# Fitting a nanobody around a tyrosine on a DUF721 protein

A tyrosine sat at the heart of the site, its ring offering a broad face to pack against and its hydroxyl a partner for hydrogen bonds. It belonged to a helical stretch of the target, a bacterial DUF721 domain-containing protein. All structures and outcomes here were computed rather than measured, so real binding may differ.

Target: MNTLSSILEKIFSDPTLRSHYVEAKILTLYPRAVGKKIAGISKAVSFSNGILVVRVSSAAWRNELNLMTLQIREILNKELGEQKINKIIFR

Starting nanobody: QVQLQESGGGLVQPGGSLRLSCAASGRTVSSIMDSWFRQAPGKEREFVATAFWATGRTFYADSVQGRFTVSRDNAKNTVYLQMNSLKPEDTAVYYCAINRDLVLSPEYFYWGQGTQVTVSS

A model of the two together, with the target as the first chain:
Amino acid sequence: MNTLSSILEKIFSDPTLRSHYVEAKILTLYPRAVGKKIAGISKAVSFSNGILVVRVSSAAWRNELNLMTLQIREILNKELGEQKINKIIFR
Amino acid sequence: QVQLQESGGGLVQPGGSLRLSCAASGRTVSSIMDSWFRQAPGKEREFVATAFWATGRTFYADSVQGRFTVSRDNAKNTVYLQMNSLKPEDTAVYYCAINRDLVLSPEYFYWGQGTQVTVSS
Repeated sequence: MNTLSSILEKIFSDPTLRSHYVEAKILTLYPRAVGKKIAGISKAVSFSNGILVVRVSSAAWRNELNLMTLQIREILNKELGEQKINKIIFR
Repeated sequence: QVQLQESGGGLVQPGGSLRLSCAASGRTVSSIMDSWFRQAPGKEREFVATAFWATGRTFYADSVQGRFTVSRDNAKNTVYLQMNSLKPEDTAVYYCAINRDLVLSPEYFYWGQGTQVTVSS
């Protein structure tokens, strides 16, 4: 009997815990994936249904990040190893 | 290599409180989730609590909801389990577990050695 494996399977089988794990994973990854400059002026605040919400410190930076949306999404999905993020909202 | 050490267990009367600590040493790794499990004599190890630090969300087994609280001191790289209103059925060895990597699988969890909690009058 592998009790560690069955405990982890319980966590994975609970859809609520699983979705919170995925959100936590993406939010934790964000500053590493985008680098110090972007992480210093923005913060990932939520992820659900393929949509990542990022709070940005100023309108000027929000405009810059909007121009970089595809690049940022590609970086994050590459770091995740799969295509989970479909849209980024900079607000 | 991450090493985990639980502490704070002991003998306590029903209705009492204990605070367990889980200190991580070795290479420092940001954890996505920190969890507590327990194993009573003759039983399977069971889930107690977990916290997702990026979101601040916490989840508890039904049997401990409202009595136990998970917290963390980032400066000390230490996770806590505050246990209040303890009952004899809380008697168990308590283990902390942290997920080191961005992959949720057995090889990326680190477990401590456990700390004994005994609730008896």

That tyrosine, Tyr21, met all three of the nanobody's binding loops, CDR1, CDR2 and CDR3. Each round mutated the template, meaning the best design up to that point, and mutations were carried forward only when they improved on it.

## CDR3 and the target's first helix

In round 1, swapping binder Pro106 to Leu left predicted binding about the same. Leucine kept proline's contacts with target Leu4 and Leu8 and added Ser5, while binder Leu102 stopped packing against target Lys25.

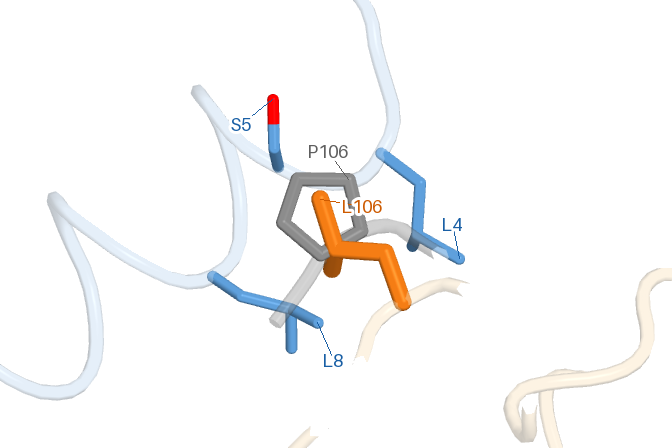
Pro106 to Leu beside target Leu4, Ser5 and Leu8, with the old side chain gray, the new one orange and target residues blue. Dashes in these pictures mark polar contacts in a single prediction; some don't hold up in repeat predictions, and the text doesn't count them.

## CDR2 and the central helix

With Phe52 to Ser in round 2, the target was expected to be held more weakly. The ring had lain against target Leu17, His20, Tyr21 and Ala24, and the variant could not be placed reliably. Small, polar serine probably could not cover that patch.

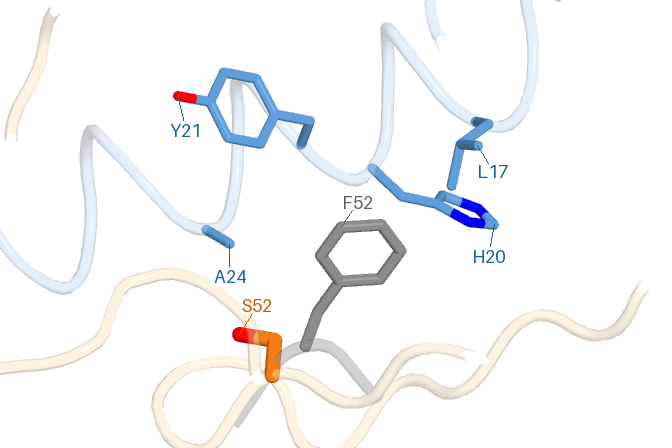
Phe52 to Ser with target Leu17, His20, Tyr21 and Ala24.

Round 3, Thr50 to Ala, was a predicted winner and became the template. Both side chains only grazed target Leu17. Nearby, binder Phe47 gained contact with that leucine, and binder Phe59 traded target His20 for Asp14, so the smaller residue may have let its neighbours settle differently.

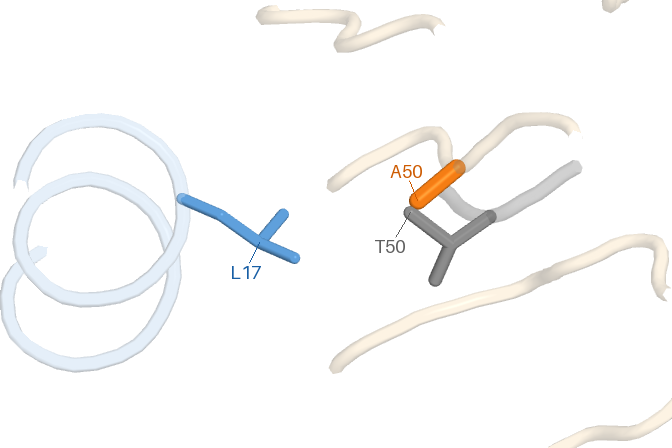
Thr50 to Ala near target Leu17.

## The loops on either side of the tyrosine

Round 4 paired Leu102 to Val with Ser105 to Ile: probably a worse binder, by the prediction. Leu102 had touched target Lys25, Thr28 and Leu29 and made a backbone hydrogen bond to Tyr21, while Ser105 had brushed target Leu8. Neither replacement kept a lasting contact.

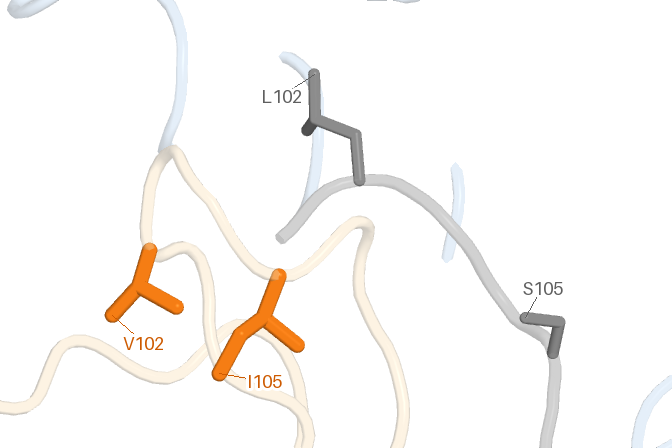
Leu102 to Val and Ser105 to Ile, with the old binder overlaid on the new pose and no target residue near enough to draw.

The round 5 variant, Thr55 to Ile with Leu104 to Ile, was computed to bind about as tightly as the template. Position 55 extended its reach from target Glu23 to His20 and Ala24, and position 104 kept target Phe12 but exchanged Tyr21 for Leu8. Losses elsewhere, including binder Arg57's salt bridge to target Glu23, may have offset any gain.

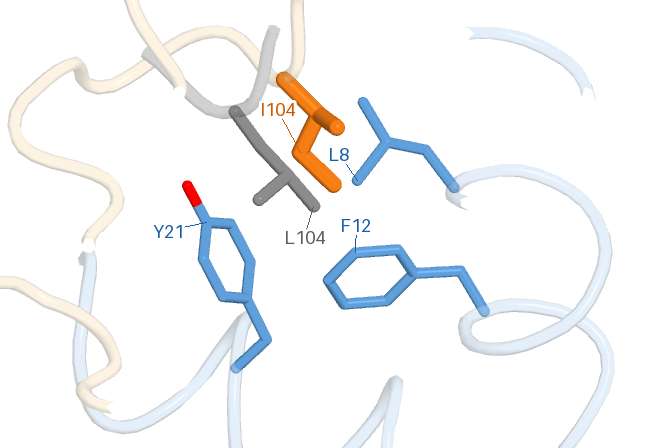
Leu104 to Ile among target Leu8, Phe12 and Tyr21.

In round 6, swapping Phe52 to Leu and Leu104 to Phe left a weaker predicted binder. Leu52 fell short of target Leu17, whereas Phe104 added target Leu8 to Phe12 and Tyr21. Binder Arg57 also exchanged its salt bridge for a hydrogen bond to target His20.

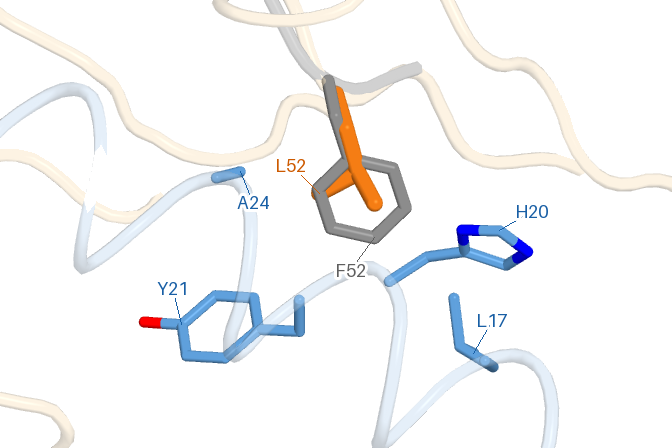
Phe52 to Leu against target Leu17, His20, Tyr21 and Ala24.

With Thr55 to Tyr and Leu104 to Phe in round 7, the modelled hold was far weaker. No dependable pose emerged. Tyrosine may have been too bulky for threonine's spot beside target Glu23, though it was not tested alone.

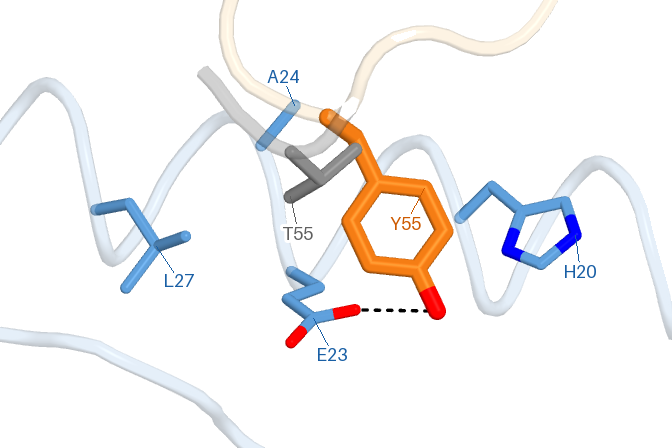
Thr55 to Tyr near target His20, Glu23, Ala24 and Leu27.

Round 8, Phe52 to Lys with Leu102 to Tyr, was a heavy loser in the prediction. The binder's placement became uncertain, leaving no contacts to read. Putting a charge where a ring had covered target Leu17 and Ala24 was one plausible cost.

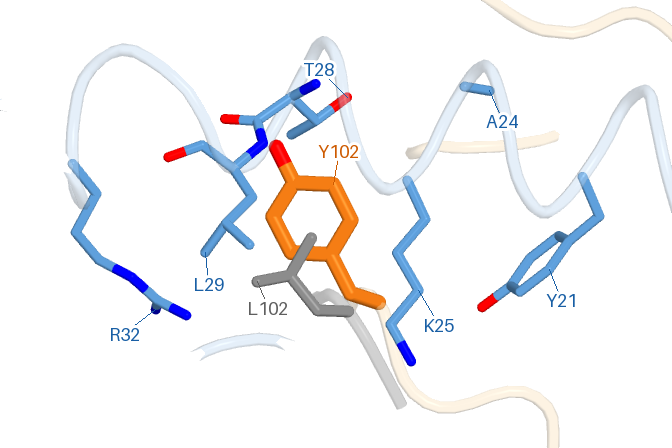
Leu102 to Tyr, overlaid on the earlier pose, near target Tyr21, Lys25, Thr28 and Leu29.

Round 9 brought Leu102 to Ala and Leu104 to Phe: probably neutral, as computed. Ala102 merely skimmed target Lys25, and Phe104 had no stable contact where leucine had met target Phe12 and Tyr21. The contacts did not explain why these losses cost so little.

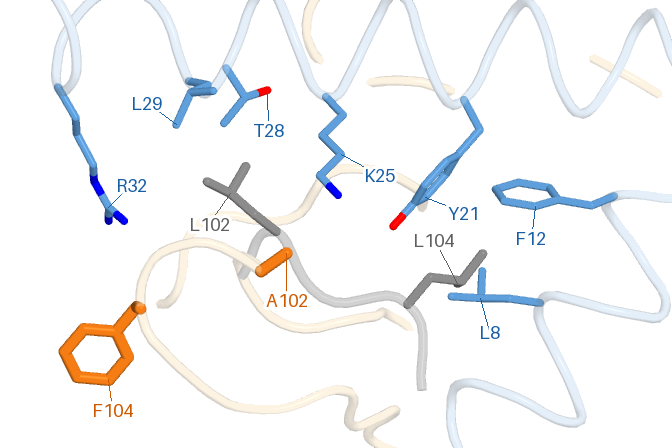
Leu102 to Ala and Leu104 to Phe, with target residues including Phe12, Tyr21 and Lys25.

The round 10 variant, Arg100 to Pro with Leu102 to Gly, was predicted to bind about as well as the template. Position 100 made no consistent contact either way. Glycine gave up leucine's packing, but its backbone hydrogen-bonded to target Lys25 as well as Tyr21, and binder Ile32 reached target Thr28.

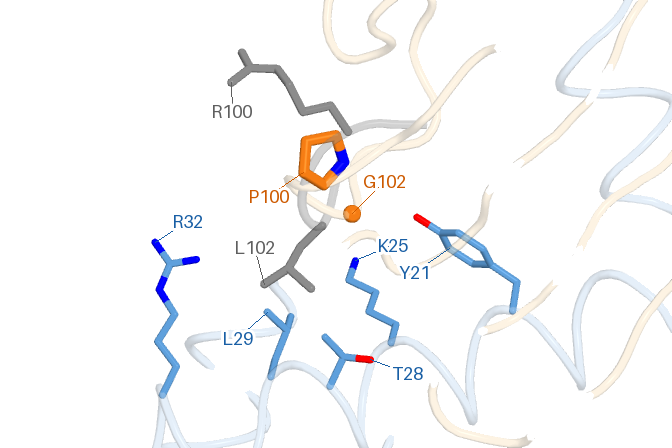
Leu102 to Gly and Arg100 to Pro, with target Tyr21, Lys25, Thr28 and Leu29.

In round 11, swapping Phe52 to Asn and Leu102 to Gln left a far weaker predicted binder. Two hydrophobic groups facing the target's central helix became polar amides, and no trustworthy pose remained. Amides are costly to bury without hydrogen-bond partners, which may have contributed.

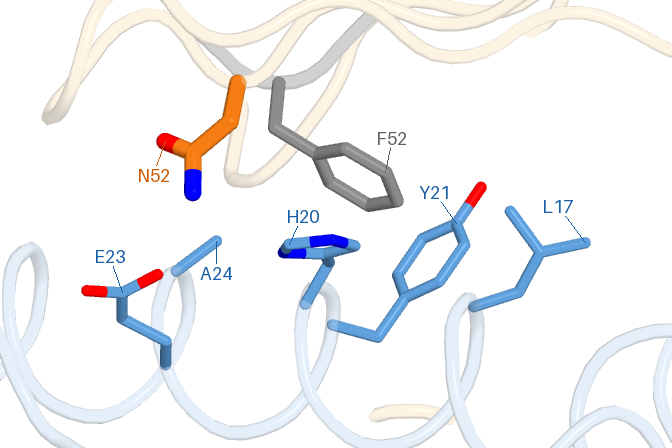
Phe52 to Asn with target Leu17, His20, Tyr21, Glu23 and Ala24.

With Leu102 to Gly and Glu107 to Asp in round 12, the target was expected to be held more tightly, and both joined Ala50 in the template. Gly102 again replaced side-chain packing with backbone bonds to target Tyr21 and Lys25. Binder Ile32 gained target Thr28, and binder Arg45 gained target Leu4. Neither residue at 107 engaged the target steadily, so the contacts did little to explain the difference from round 10.

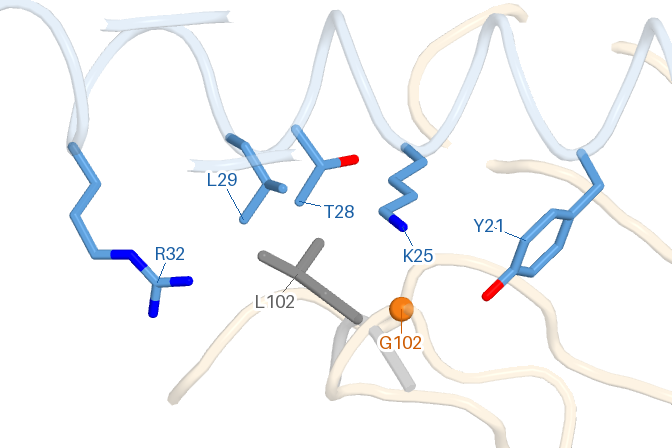
Leu102 to Gly beside target Tyr21, Lys25, Thr28 and Leu29.

## The rim of the central helix

Round 13, Ser30 to Ala with Thr55 to Ile, was a computed winner, and both entered the template. Position 30 still only brushed target Thr28. Isoleucine, larger and greasier than threonine, again added target His20 and Ala24 to the Glu23 contact. That wider coverage plausibly helped, although it had brought no net gain alongside Ile104 in round 5.

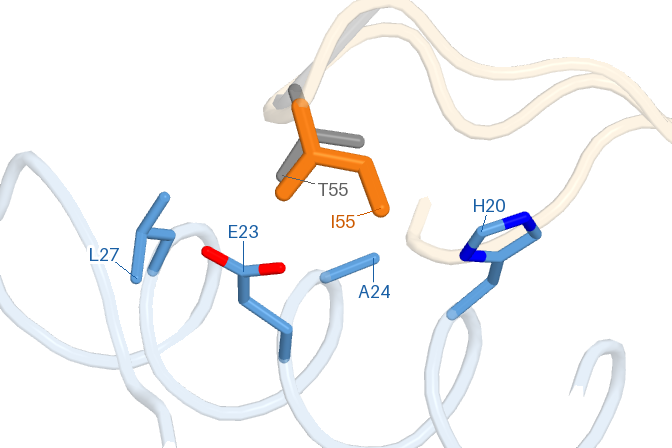
Thr55 to Ile near target His20, Glu23, Ala24 and Leu27.

Round 14 reverted Ile55 to Thr and Gly102 to Leu: probably a much worse binder, as modelled. Threonine touched only target Glu23, and leucine met target Lys25 but lost the backbone bond to Tyr21. Binder Phe59 also let go of target Asp14 and Thr16.

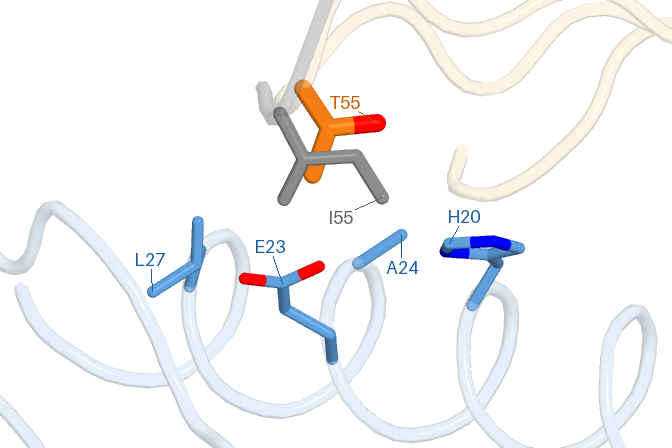
Ile55 to Thr near target His20, Glu23, Ala24 and Leu27.

## Around the target's aromatic rings

The round 15 variant, Leu104 to Arg, was predicted to bind less tightly than the template. Contacts with target Phe12 and Tyr21 vanished, the pose shifted, and binder Gly102 lost its bond to target Lys25. Since round 9 had tolerated lost packing at 104, the charge or the shift was the likelier cause.

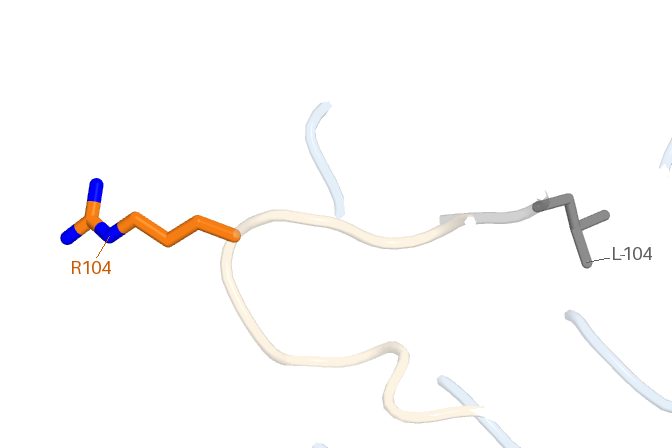
Leu104 to Arg, with the old binder overlaid on the new pose and no target residue within drawing range.

In round 16, swapping binder Ile32 to Leu and Phe59 to Leu left predicted binding far weaker. Leu32 retained target Tyr21, Lys25 and Thr28 but lost Ala24 and Leu29. Leu59 retained target Leu17 but lost Asp14 and Thr16. Both were still hydrophobic, suggesting that shape mattered at one or both positions.

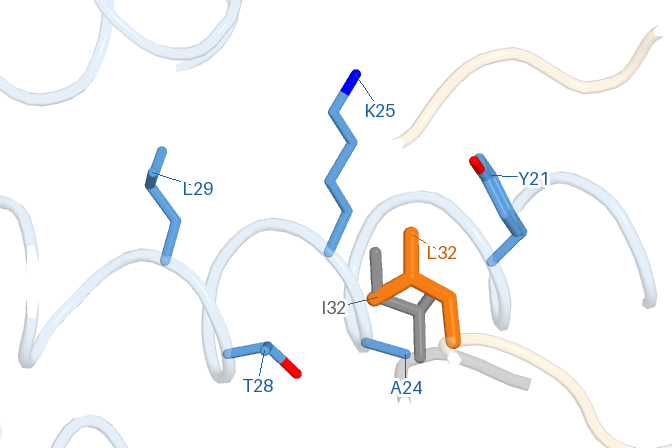
Ile32 to Leu among target Tyr21, Ala24, Lys25, Thr28 and Leu29.

With Ala30 to Ser and Asn99 to Ser in round 17, the computed grip weakened. Position 30 went on grazing target Thr28. Ser99 preserved the hydrogen bond to target Tyr21 but not asparagine's packing against it, hinting that the longer side chain supplied more than a polar partner.

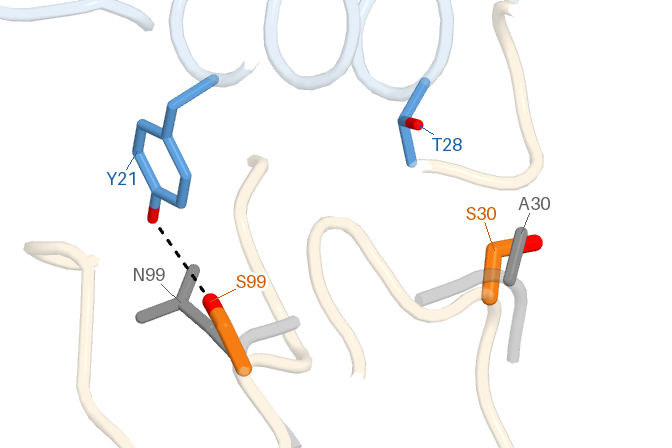
Asn99 to Ser and Ala30 to Ser with target Tyr21 and Thr28.

Round 18, Phe52 to Arg with Pro106 to Asn, was a predicted loser by a wide margin. Phe52 had covered the target's central helix and Pro106 had rested on its Leu4, Ser5 and Leu8. The variant had no convincing pose, perhaps because charged and polar groups suited those largely oily patches poorly.

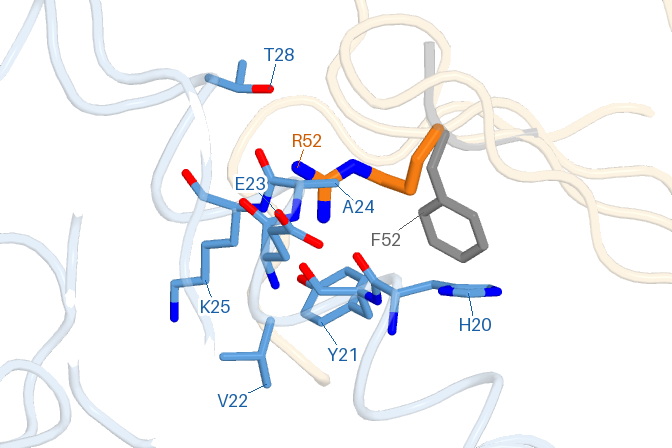
Phe52 to Arg, overlaid on the earlier pose, near target His20, Tyr21, Glu23 and Ala24.

The round 19 variant, Phe52 to Leu with Gly102 to Ile, was modelled as binding far less tightly than the template. Leu52 again missed target Leu17. Ile102 reached target Thr28, Leu29 and Arg32 but gave up the backbone bond to Tyr21, and the added packing apparently did not compensate.

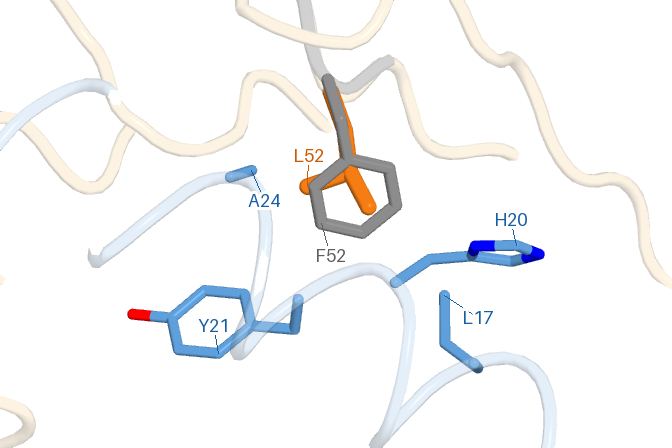
Phe52 to Leu with target Leu17, His20, Tyr21 and Ala24.

## The whole interface

The best design was the one from round 13, predicted to bind far better than the start. It carried Ser30 to Ala, Thr50 to Ala, Thr55 to Ile, Leu102 to Gly and Glu107 to Asp.

Final nanobody: QVQLQESGGGLVQPGGSLRLSCAASGRTVASIMDSWFRQAPGKEREFVAAAFWAIGRTFYADSVQGRFTVSRDNAKNTVYLQMNSLKPEDTAVYYCAINRDGVLSPDYFYWGQGTQVTVSS

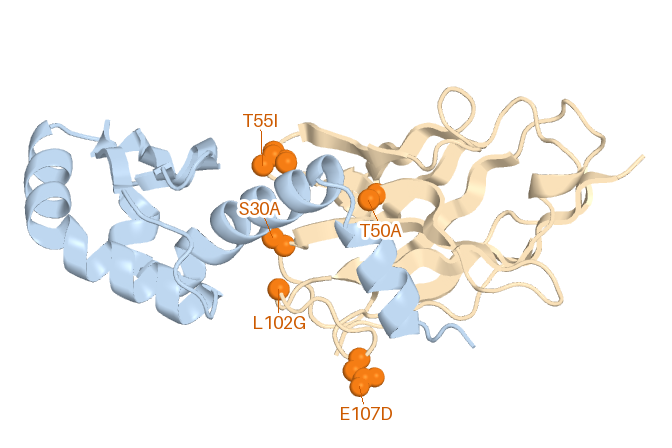
The final complex, with the target pale blue, the binder pale orange and side chains that differ from the start as orange spheres.

The predictions favored a binder that enclosed target Tyr21 with well-fitted hydrophobic side chains: isoleucine at 32, phenylalanine at 52 and a nonpolar residue such as leucine at 104. Asn99 and the backbone of Gly102 supplied hydrogen bonds to that tyrosine. In CDR2, Ile55 covered target His20, Glu23 and Ala24, Phe59 covered target Asp14, Thr16 and Leu17, and a small alanine at 50 was the only improvement isolated by a single mutation. Against the target's first helix, either proline or leucine served at 106.

The clearest thing to avoid was replacing binder Phe52, since every variant that did so had weaker predicted binding. Arginine at 104 was also disfavored. On the less certain evidence of paired mutations, so were tyrosine at 55, leucine at 32 or 59, serine at 99, and a branched or bulky side chain in place of glycine at 102.